# Side-chain recognition between a nanobody and glutaredoxin-1

The starting design is a 119-residue nanobody modelled against glutaredoxin-1, a small thiol-disulfide oxidoreductase. All structures and binding outcomes described here come from computation, not measurement.

Target sequence: MSKAFVDGLLQSHKVVVFSKSYCPYCHKARSALDSVNVKPDALQWIEIDDRKDCDEIQNYLGSLTGARSVPRVFINGKFFGGGDDTAAAAKNGKLAKLLQEAGAI

Starting nanobody: QVQLQESGGGLVQAGGSLRLSCAASGYPVSELVMAWYRQAPGKEREFVAAIFPDGDTFYADSVKGRFTISRDNAKNTVYLQMNSLKPEDTAVYYCAAIRYRDGDWIVYWGQGTQVTVSS

The predicted pose of the binder on its target:
Amino acid sequence: MSKAFVDGLLQSHKVVVFSKSYCPYCHKARSALDSVNVKPDALQWIEIDDRKDCDEIQNYLGSLTGARSVPRVFINGKFFGGGDDTAAAAKNGKLAKLLQEAGAI
Amino acid sequence: QVQLQESGGGLVQAGGSLRLSCAASGYPVSELVMAWYRQAPGKEREFVAAIFPDGDTFYADSVKGRFTISRDNAKNTVYLQMNSLKPEDTAVYYCAAIRYRDGDWIVYWGQGTQVTVSS
Repeated sequence: MSKAFVDGLLQSHKVVVFSKSYCPYCHKARSALDSVNVKPDALQWIEIDDRKDCDEIQNYLGSLTGARSVPRVFINGKFFGGGDDTAAAAKNGKLAKLLQEAGAI
Repeated sequence: QVQLQESGGGLVQAGGSLRLSCAASGYPVSELVMAWYRQAPGKEREFVAAIFPDGDTFYADSVKGRFTISRDNAKNTVYLQMNSLKPEDTAVYYCAAIRYRDGDWIVYWGQGTQVTVSS
């Protein structure tokens, strides 16, 4: 089930990003996370574009976050933002602070 | 609905330069995320560069400092200036237009233009 899949990832990883491989906003989010040296074992990066349940995952993410668009970035199981939010937080230092508090860096 | 036509590919020697063009119709490029991707034989299609509606640009690490994405809104055209070309830049280059709709992204692809860099 798409809900159980999403919830399981959010419960088991400090940083979860739902992504599509062709989306430039997802590349923006990845660049931001890399800039703050997120630990590889703390980050779960999920490409959903080839999944048969892709639309169901996006619908559920929409109910959780208010939008079904990717990227959807979660920190400590809580929705943090999309690509622009993540990039802005990397520039102003908030992303590094949140990830340090989460133990992801 | 958005149609894209790439041009400007060809054969060039290593260290050379090439400028790709992507002419768009059906929607203003100023309101889209416009991007370039490339696919070398036997490899997956990979991101190269993007320009966002607000003018921000992002590049793959492998092309930073060598490639520049730009657009001309009056001509509804996006460009990729490729300098200091290397044989590993050899690929089919695809223009992509990404339109946000109903909480999701719709991607329109061009047919591609071949770039071959010889040593």

Numbering runs sequentially along each chain, without an antibody scheme. The nanobody sits over target Y22, C23, P24 and Y25, where a loop enters a helix. Its V33, A50, F52 and I98 surround target P24, while its F47 and F58 meet target H27 and K28, respectively. Binder Y37, V107 and W109 gather around target Y22. In CDR3, G103 and W105 hydrogen-bond to the target's backbone, and D104 pairs with target K20 and R68.

Each variant is made from the best design so far, called the parent sequence. Substitutions are always in the binder.

## F52I and G103D

F52 in CDR2 rests against target P24, Y25 and K28, and G103 shares a backbone hydrogen bond with target S69. Compared with the parent sequence, F52I with G103D is predicted to reduce affinity and is set aside. No reliable pose emerges. Losing the broad ring or the flexible glycine could be responsible.

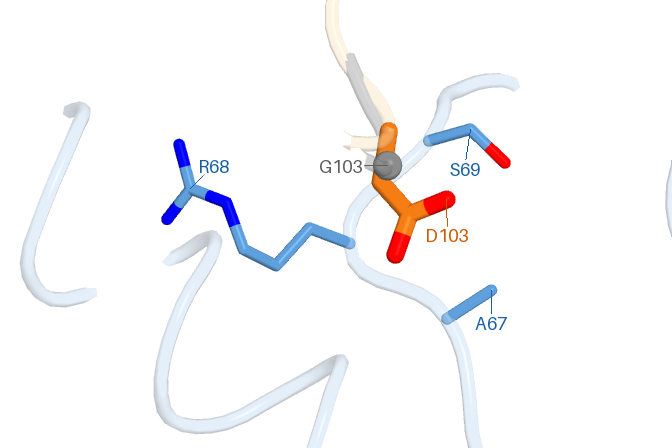
G103D near target A67, R68 and S69, with the old side chain in gray, the new one in orange and target residues in blue. Only one of the repeated predictions is pictured each time, with dashes for its possible hydrogen bonds; the text counts only contacts that most of the models share.

## I98N and D104E

In CDR3, I98 contacts target P24, while D104 forms salt bridges with target K20 and R68 and a hydrogen bond with target Q58. For this binder, I98N with D104E is expected to hinder binding, and the parent stays. The variant's placement is uncertain. Asparagine may cover proline poorly, or the longer glutamate may misplace its charge.

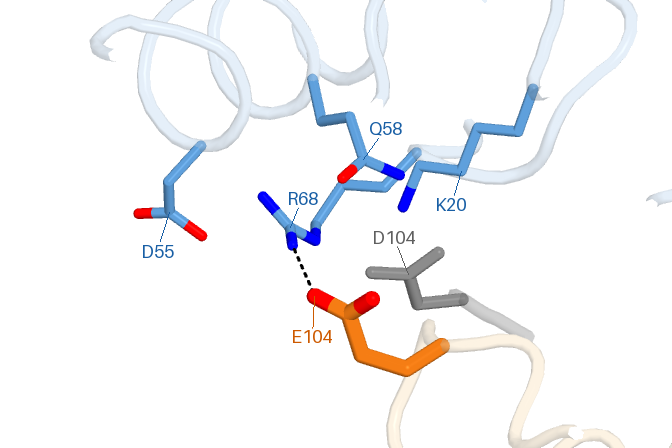
D104E with target K20, D55, Q58 and R68.

## A50F

A50 in CDR2 sets its methyl group against target P24. The A50F variant is modelled as a worse binder than the parent and is dropped. Its contacts cannot be assigned with confidence, but a phenyl ring plausibly needs more room than this position offers.

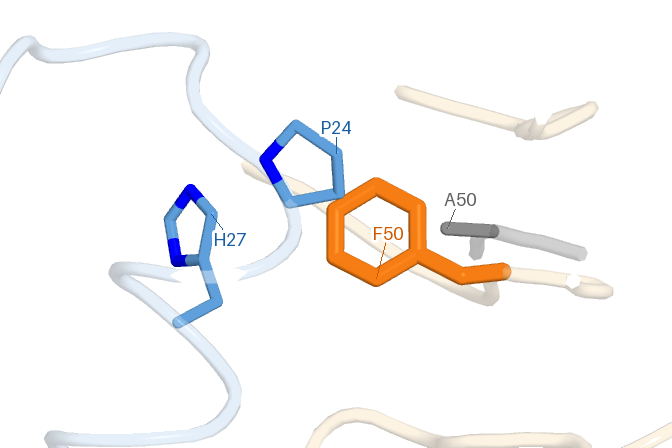
A50F beside target P24 and H27.

## D102N

D102 in CDR3 only grazes target R68. Relative to the parent, D102N is predicted to preserve affinity, and it is not adopted. Asparagine makes the same marginal contact, suggesting that the charge here contributes little.

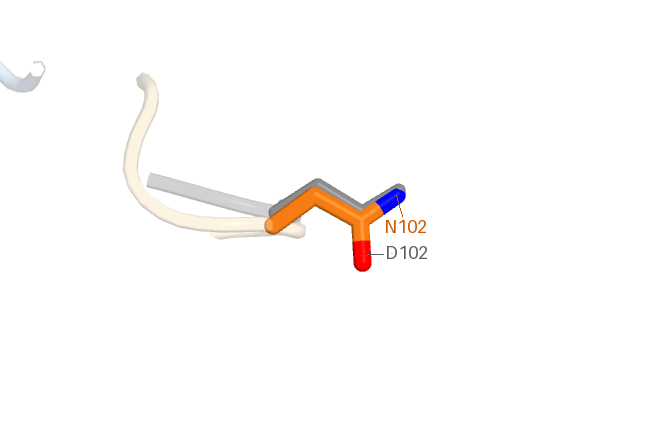
D102N, with no target residue near enough to be drawn.

## A35L and G103N

A35 in CDR1 lies just within reach of target P24, and G103 bonds to the backbone of target S69. Together, A35L and G103N are expected to hinder binding severely, so neither is kept. Without a dependable pose, the cause is open: leucine may crowd the interface, or asparagine may disturb the CDR3 loop.

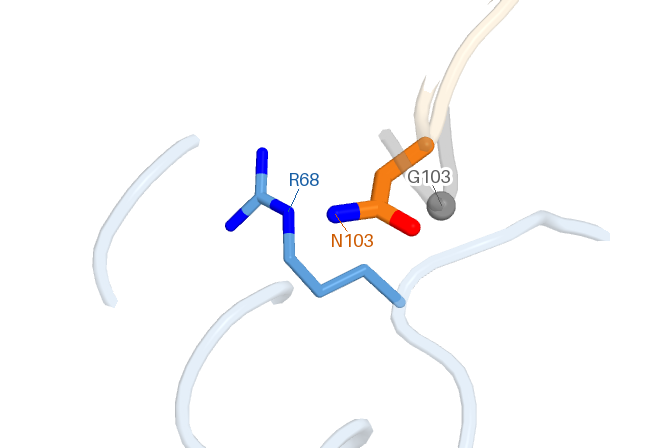
G103N near target R68.

## A50K

A50K replaces the methyl group facing target P24 with a long, charged chain. The variant is a worse predicted binder than the parent and is discarded. It has no well-defined pose. That both lysine and phenylalanine fare poorly suggests limited space at this position.

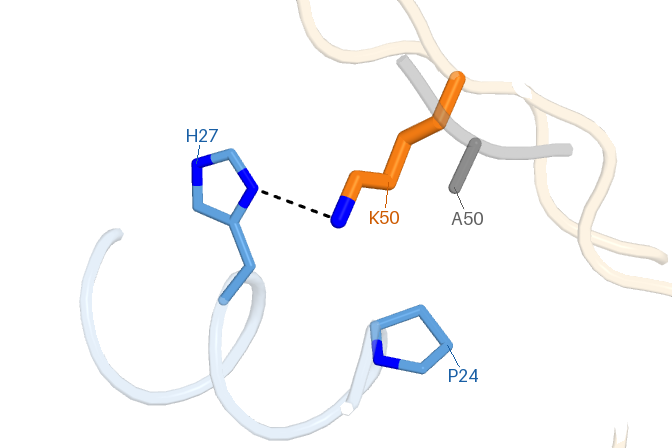
A50K beside target P24 and H27.

## Y100R and G103L

Y100 in CDR3 brushes target A67 and S69, close to the backbone bond made by binder G103. Compared with the parent, Y100R with G103L is predicted to preserve affinity, and the parent is retained.

R100 now skims target Y25, and L103 only lightly meets target R68 and S69. Binder D104 loses its links to target Q58 and R68, and binder E44 approaches the like-charged target D50. These apparently unfavorable changes do not explain the level outcome.

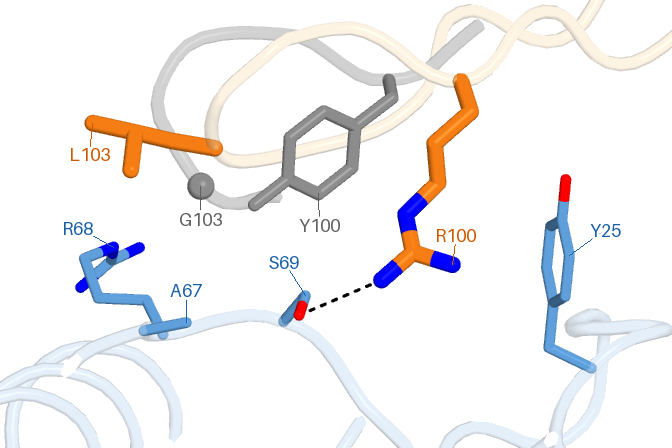
G103L and Y100R with target Y25, A67, R68 and S69.

## G103Q and W105A

G103 bonds to target S69, while W105 lies against target C23 and Y25 and hydrogen-bonds to the backbone of target V70. G103Q with W105A is computed to hinder binding and is not carried forward. No trustworthy pose is available. Alanine lacks both the surface and the side-chain donor of tryptophan, a likely cost, though glutamine may contribute.

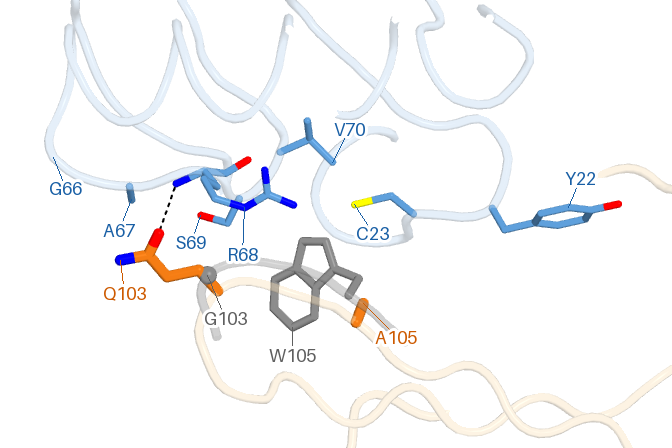
G103Q and W105A with target Y22, C23 and the stretch from G66 to V70.

## Y100I

Y100I removes a ring that makes only glancing contact with target A67 and S69. This variant is modelled as about as good a binder as the parent, which stays. I100 settles against target Y25 and binder F47 reaches target P24, but binder D104 loses its hydrogen bond to target Q58. Gains and losses may cancel.

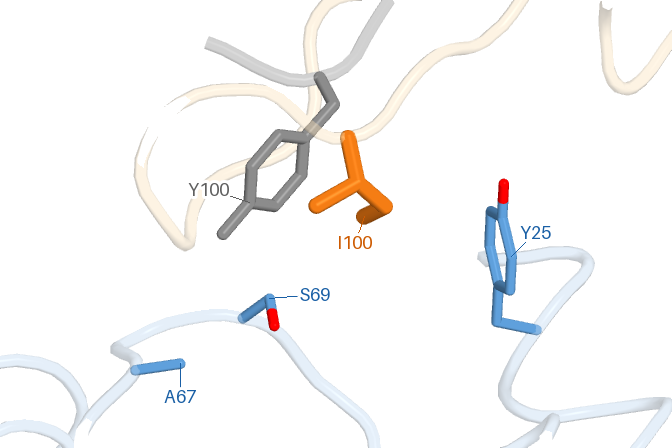
Y100I with target Y25, A67 and S69.

## F58L

F58 in CDR2 leans on K28 in the target helix. Compared with the parent, F58L is predicted to enhance affinity greatly, and the variant becomes the parent sequence.

L58 contacts both H27 and K28 of the target. Elsewhere, binder Y37 gains a hydrogen bond to target H27, and binder W105 gains packing against target V70. The smaller, branched leucine probably fits the helix better than a rigid ring, letting other parts of the nanobody seat more closely.

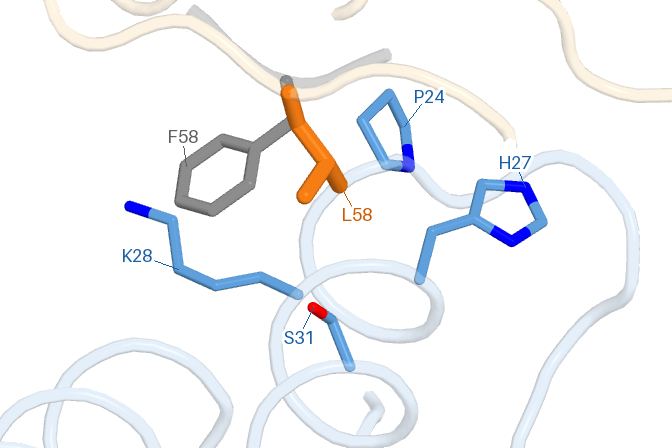
F58L with target P24, H27, K28 and S31.

## A50V and Y100E

In this parent, A50 has only slight contact with target P24, as does Y100 with target S69. A50V with Y100E is expected to hinder binding and is dropped.

V50 adds no real packing, and E100 finds no lasting partner. Binder D104 loses its salt bridge to target R68, and binder W105 its packing on target V70. Either the branched valine or the extra negative charge could unsettle the fit.

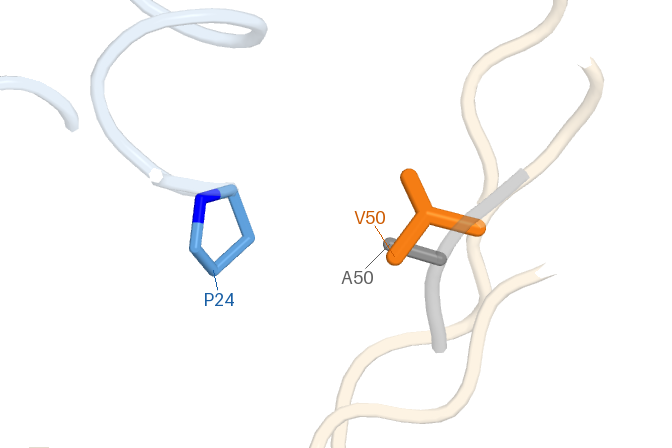
A50V beside target P24.

## G103I and D104K

G103 holds the backbone of target S69, and D104 engages target K20, Q58 and R68. The G103I and D104K variant is a far worse predicted binder than the parent and is rejected.

I103 lies against target R68, but K104 has no stable contact. Binder W105 gives up target Y25 and its bond to target V70 and meets target K20, while binder Y100 takes up target Y25. Reversing the charge beside basic target residues is a likely cause, although the pair does not isolate it.

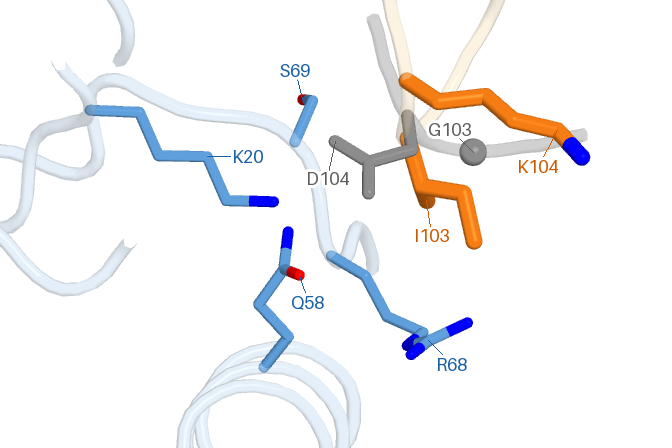
D104K and G103I with target K20, Q58, R68 and S69.

## P53L and I98R

P53 in CDR2 grazes target Y25, and I98 covers target P24. Relative to the parent, P53L with I98R is predicted to reduce affinity, and neither is retained.

L53 makes no persistent contact. R98 lies along target C23 and P24 and hydrogen-bonds to the backbone of target S21 and Y22, while binder Y37 adds packing with target H27. However, binder G103 and W105 lose their bonds to the target backbone, and W105 leaves target C23. The new interactions seem to come at the expense of the existing CDR3 fit.

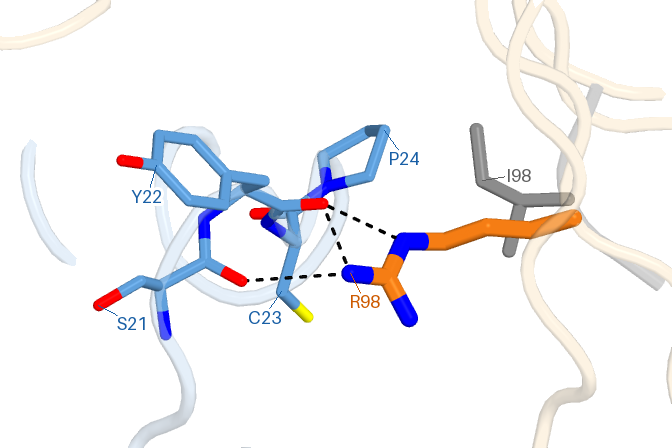
I98R with target S21, Y22, C23 and P24.

## V33F and D104Y

V33 in CDR1 touches target P24 and Y25, and D104 supplies the charge facing target K20 and R68. V33F with D104Y is computed to hinder binding severely, so the parent stands.

The nanobody shifts. F33 keeps valine's partners, but Y104 holds on to nothing. Binder W105 meets target P24, and hydrogen bonds to the backbone of target Y22, S69 and V70 disappear. Added bulk, lost salt bridges or both could drive the displacement.

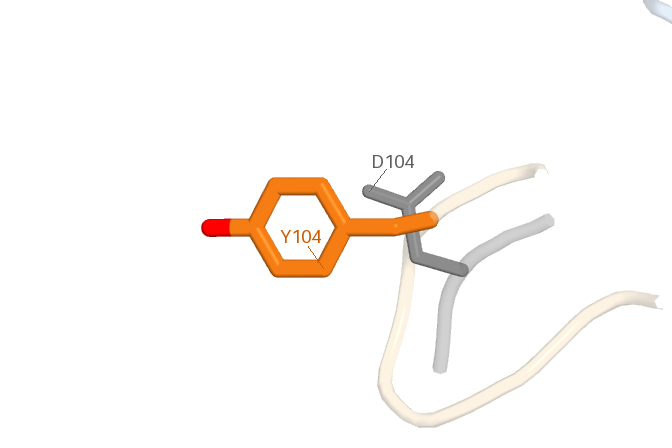
D104Y, with the old binder overlaid on the new pose and no target residue close enough to draw.

## I98F and Y100H

I98 rests on target P24, and Y100 skims target S69. The I98F and Y100H variant is modelled as a worse binder than the parent and is set aside.

F98 spans target Y22 and P24, while H100 stays peripheral. Binder Y37 loses its hydrogen bond to target H27, and binder W105 its packing with target C23 and V70. The larger ring at 98 may hold its neighbors away, though histidine's share is unknown.

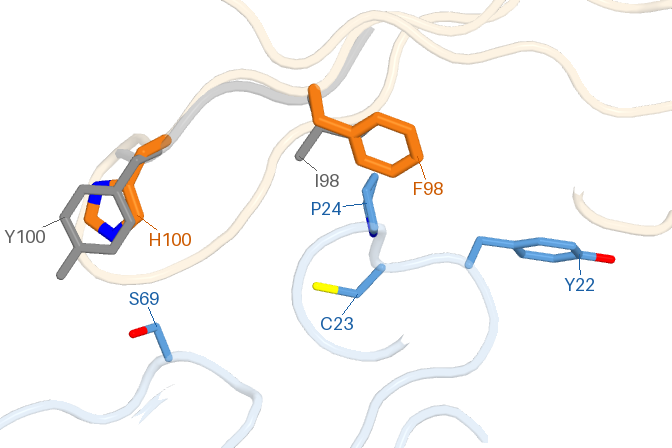
I98F and Y100H with target Y22, C23, P24 and S69.

## D102G and W105Y

D102 scarcely reaches target R68, whereas W105 contacts target C23, Y25 and V70 and bonds to the V70 backbone. Compared with the parent, D102G with W105Y is predicted to enhance affinity, and both are carried forward.

G102 remains marginal. Y105 nestles against target K20, Y22 and C23 and hydrogen-bonds to the Y22 backbone, a bond that binder Y37 loses. Binder Y100 gains contact with target Y25, and binder D104 releases target Q58. Glycine may relax the loop while tyrosine finds a different seat, but their effects are not separated here.

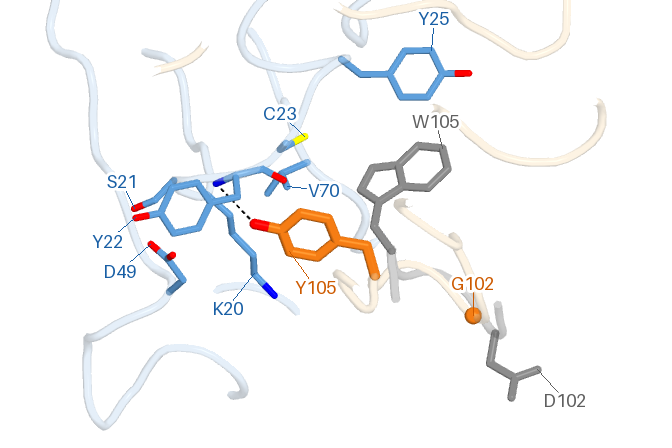
W105Y and D102G with target residues including K20, Y22, C23, Y25 and V70.

## I98L and V107P

I98 contacts target P24, and V107 in CDR3 now only brushes target Y22. For this binder, I98L with V107P is expected to help binding, and the variant becomes the parent sequence.

L98 reaches target C23 as well as P24, and P107 lies against target Y22. Binder Y37 and D104 recover their hydrogen bonds to target Y22 and Q58, and binder A50 closes on target P24. Binder R45, Y100 and Y105 lose packing with target Y22, Y25 and K20, respectively. Leucine's more distant branch point may suit this surface, while proline may stiffen the loop and present its ring to the tyrosine.

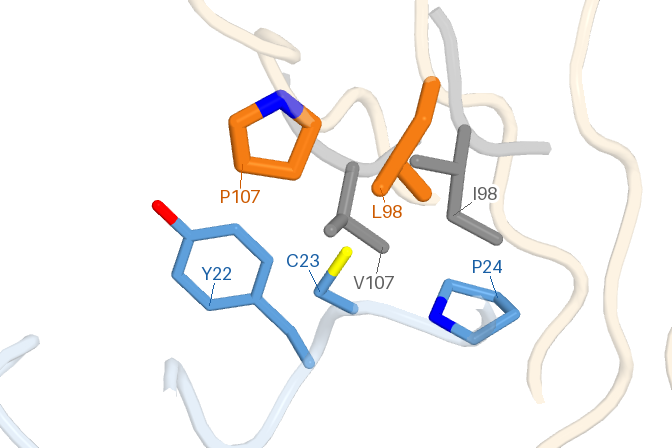
I98L and V107P with target Y22, C23 and P24.

## L98I and Y100R

L98 covers target C23 and P24, and Y100 lightly meets target S69. The L98I and Y100R variant is a worse predicted binder than the parent and is not kept.

I98 retains only target P24, and R100 has no steady partner, although binder Y105 gains target S69. The result is consistent with a preference for leucine at 98, but arginine may also carry a cost.

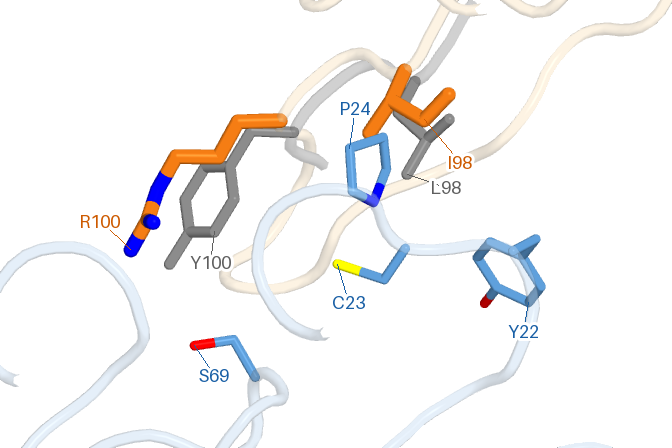
L98I and Y100R with target Y22, C23, P24 and S69.

## Y105W

In the current parent, Y105 rests against target Y25. Y105W is predicted to preserve affinity, and tyrosine stays. Tryptophan makes the same contact, so either ring appears adequate. This hints that D102G mattered in the earlier pair, though the loop has since changed.

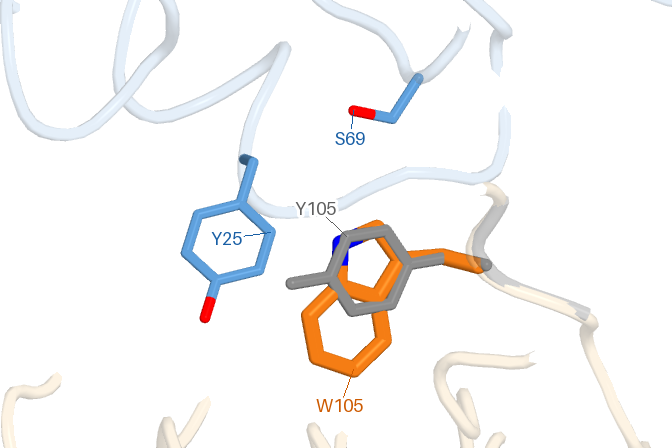
Y105W with target Y25 and S69.

## The resulting design

The best design of the series carries F58L, I98L, D102G, W105Y and V107P. It is predicted to bind far better than the start, with a confidently modelled interface that also includes a salt bridge from binder D56 to target K28.

Final sequence: QVQLQESGGGLVQAGGSLRLSCAASGYPVSELVMAWYRQAPGKEREFVAAIFPDGDTLYADSVKGRFTISRDNAKNTVYLQMNSLKPEDTAVYYCAALRYRGGDYIPYWGQGTQVTVSS

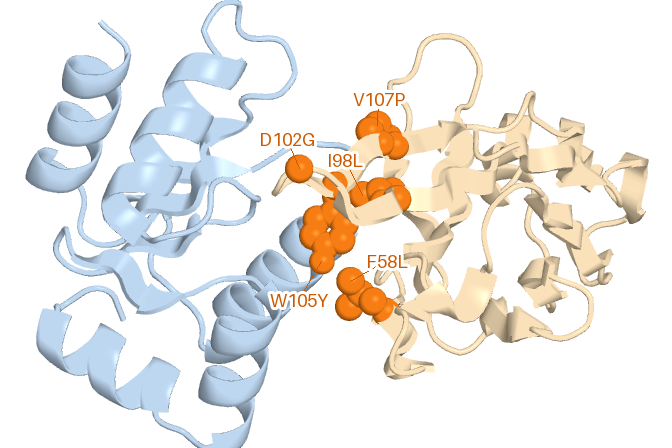
The final complex, with the target in pale blue, the binder in pale orange and side chains that differ from the start as orange spheres.

## What glutaredoxin-1 wants from a binder

The predictions favor closely fitting nonpolar side chains along target Y22 to K28. Leucine at binder position 58 has the clearest support, while leucine at 98 and proline at 107 are favored as a pair. Binder V33, A50 and F52 enclose target P24, with alanine preferred at 50, and framework Y37, F47 and W109 cover target Y22 and H27.

In CDR3, the models favor aspartate at 104 facing target K20 and R68, and tyrosine or tryptophan at 105. Glycine at 103 supports the backbone bond to target S69, although one variant tolerates its replacement. Positions 100 and 102 accept some variation.

The predictions argue against large side chains at 50. With less certainty, because the evidence comes from paired substitutions, they also disfavor added bulk at 33 or 35, polar or aromatic residues at 98, replacing the aspartate at 104, and removing the ring at 105.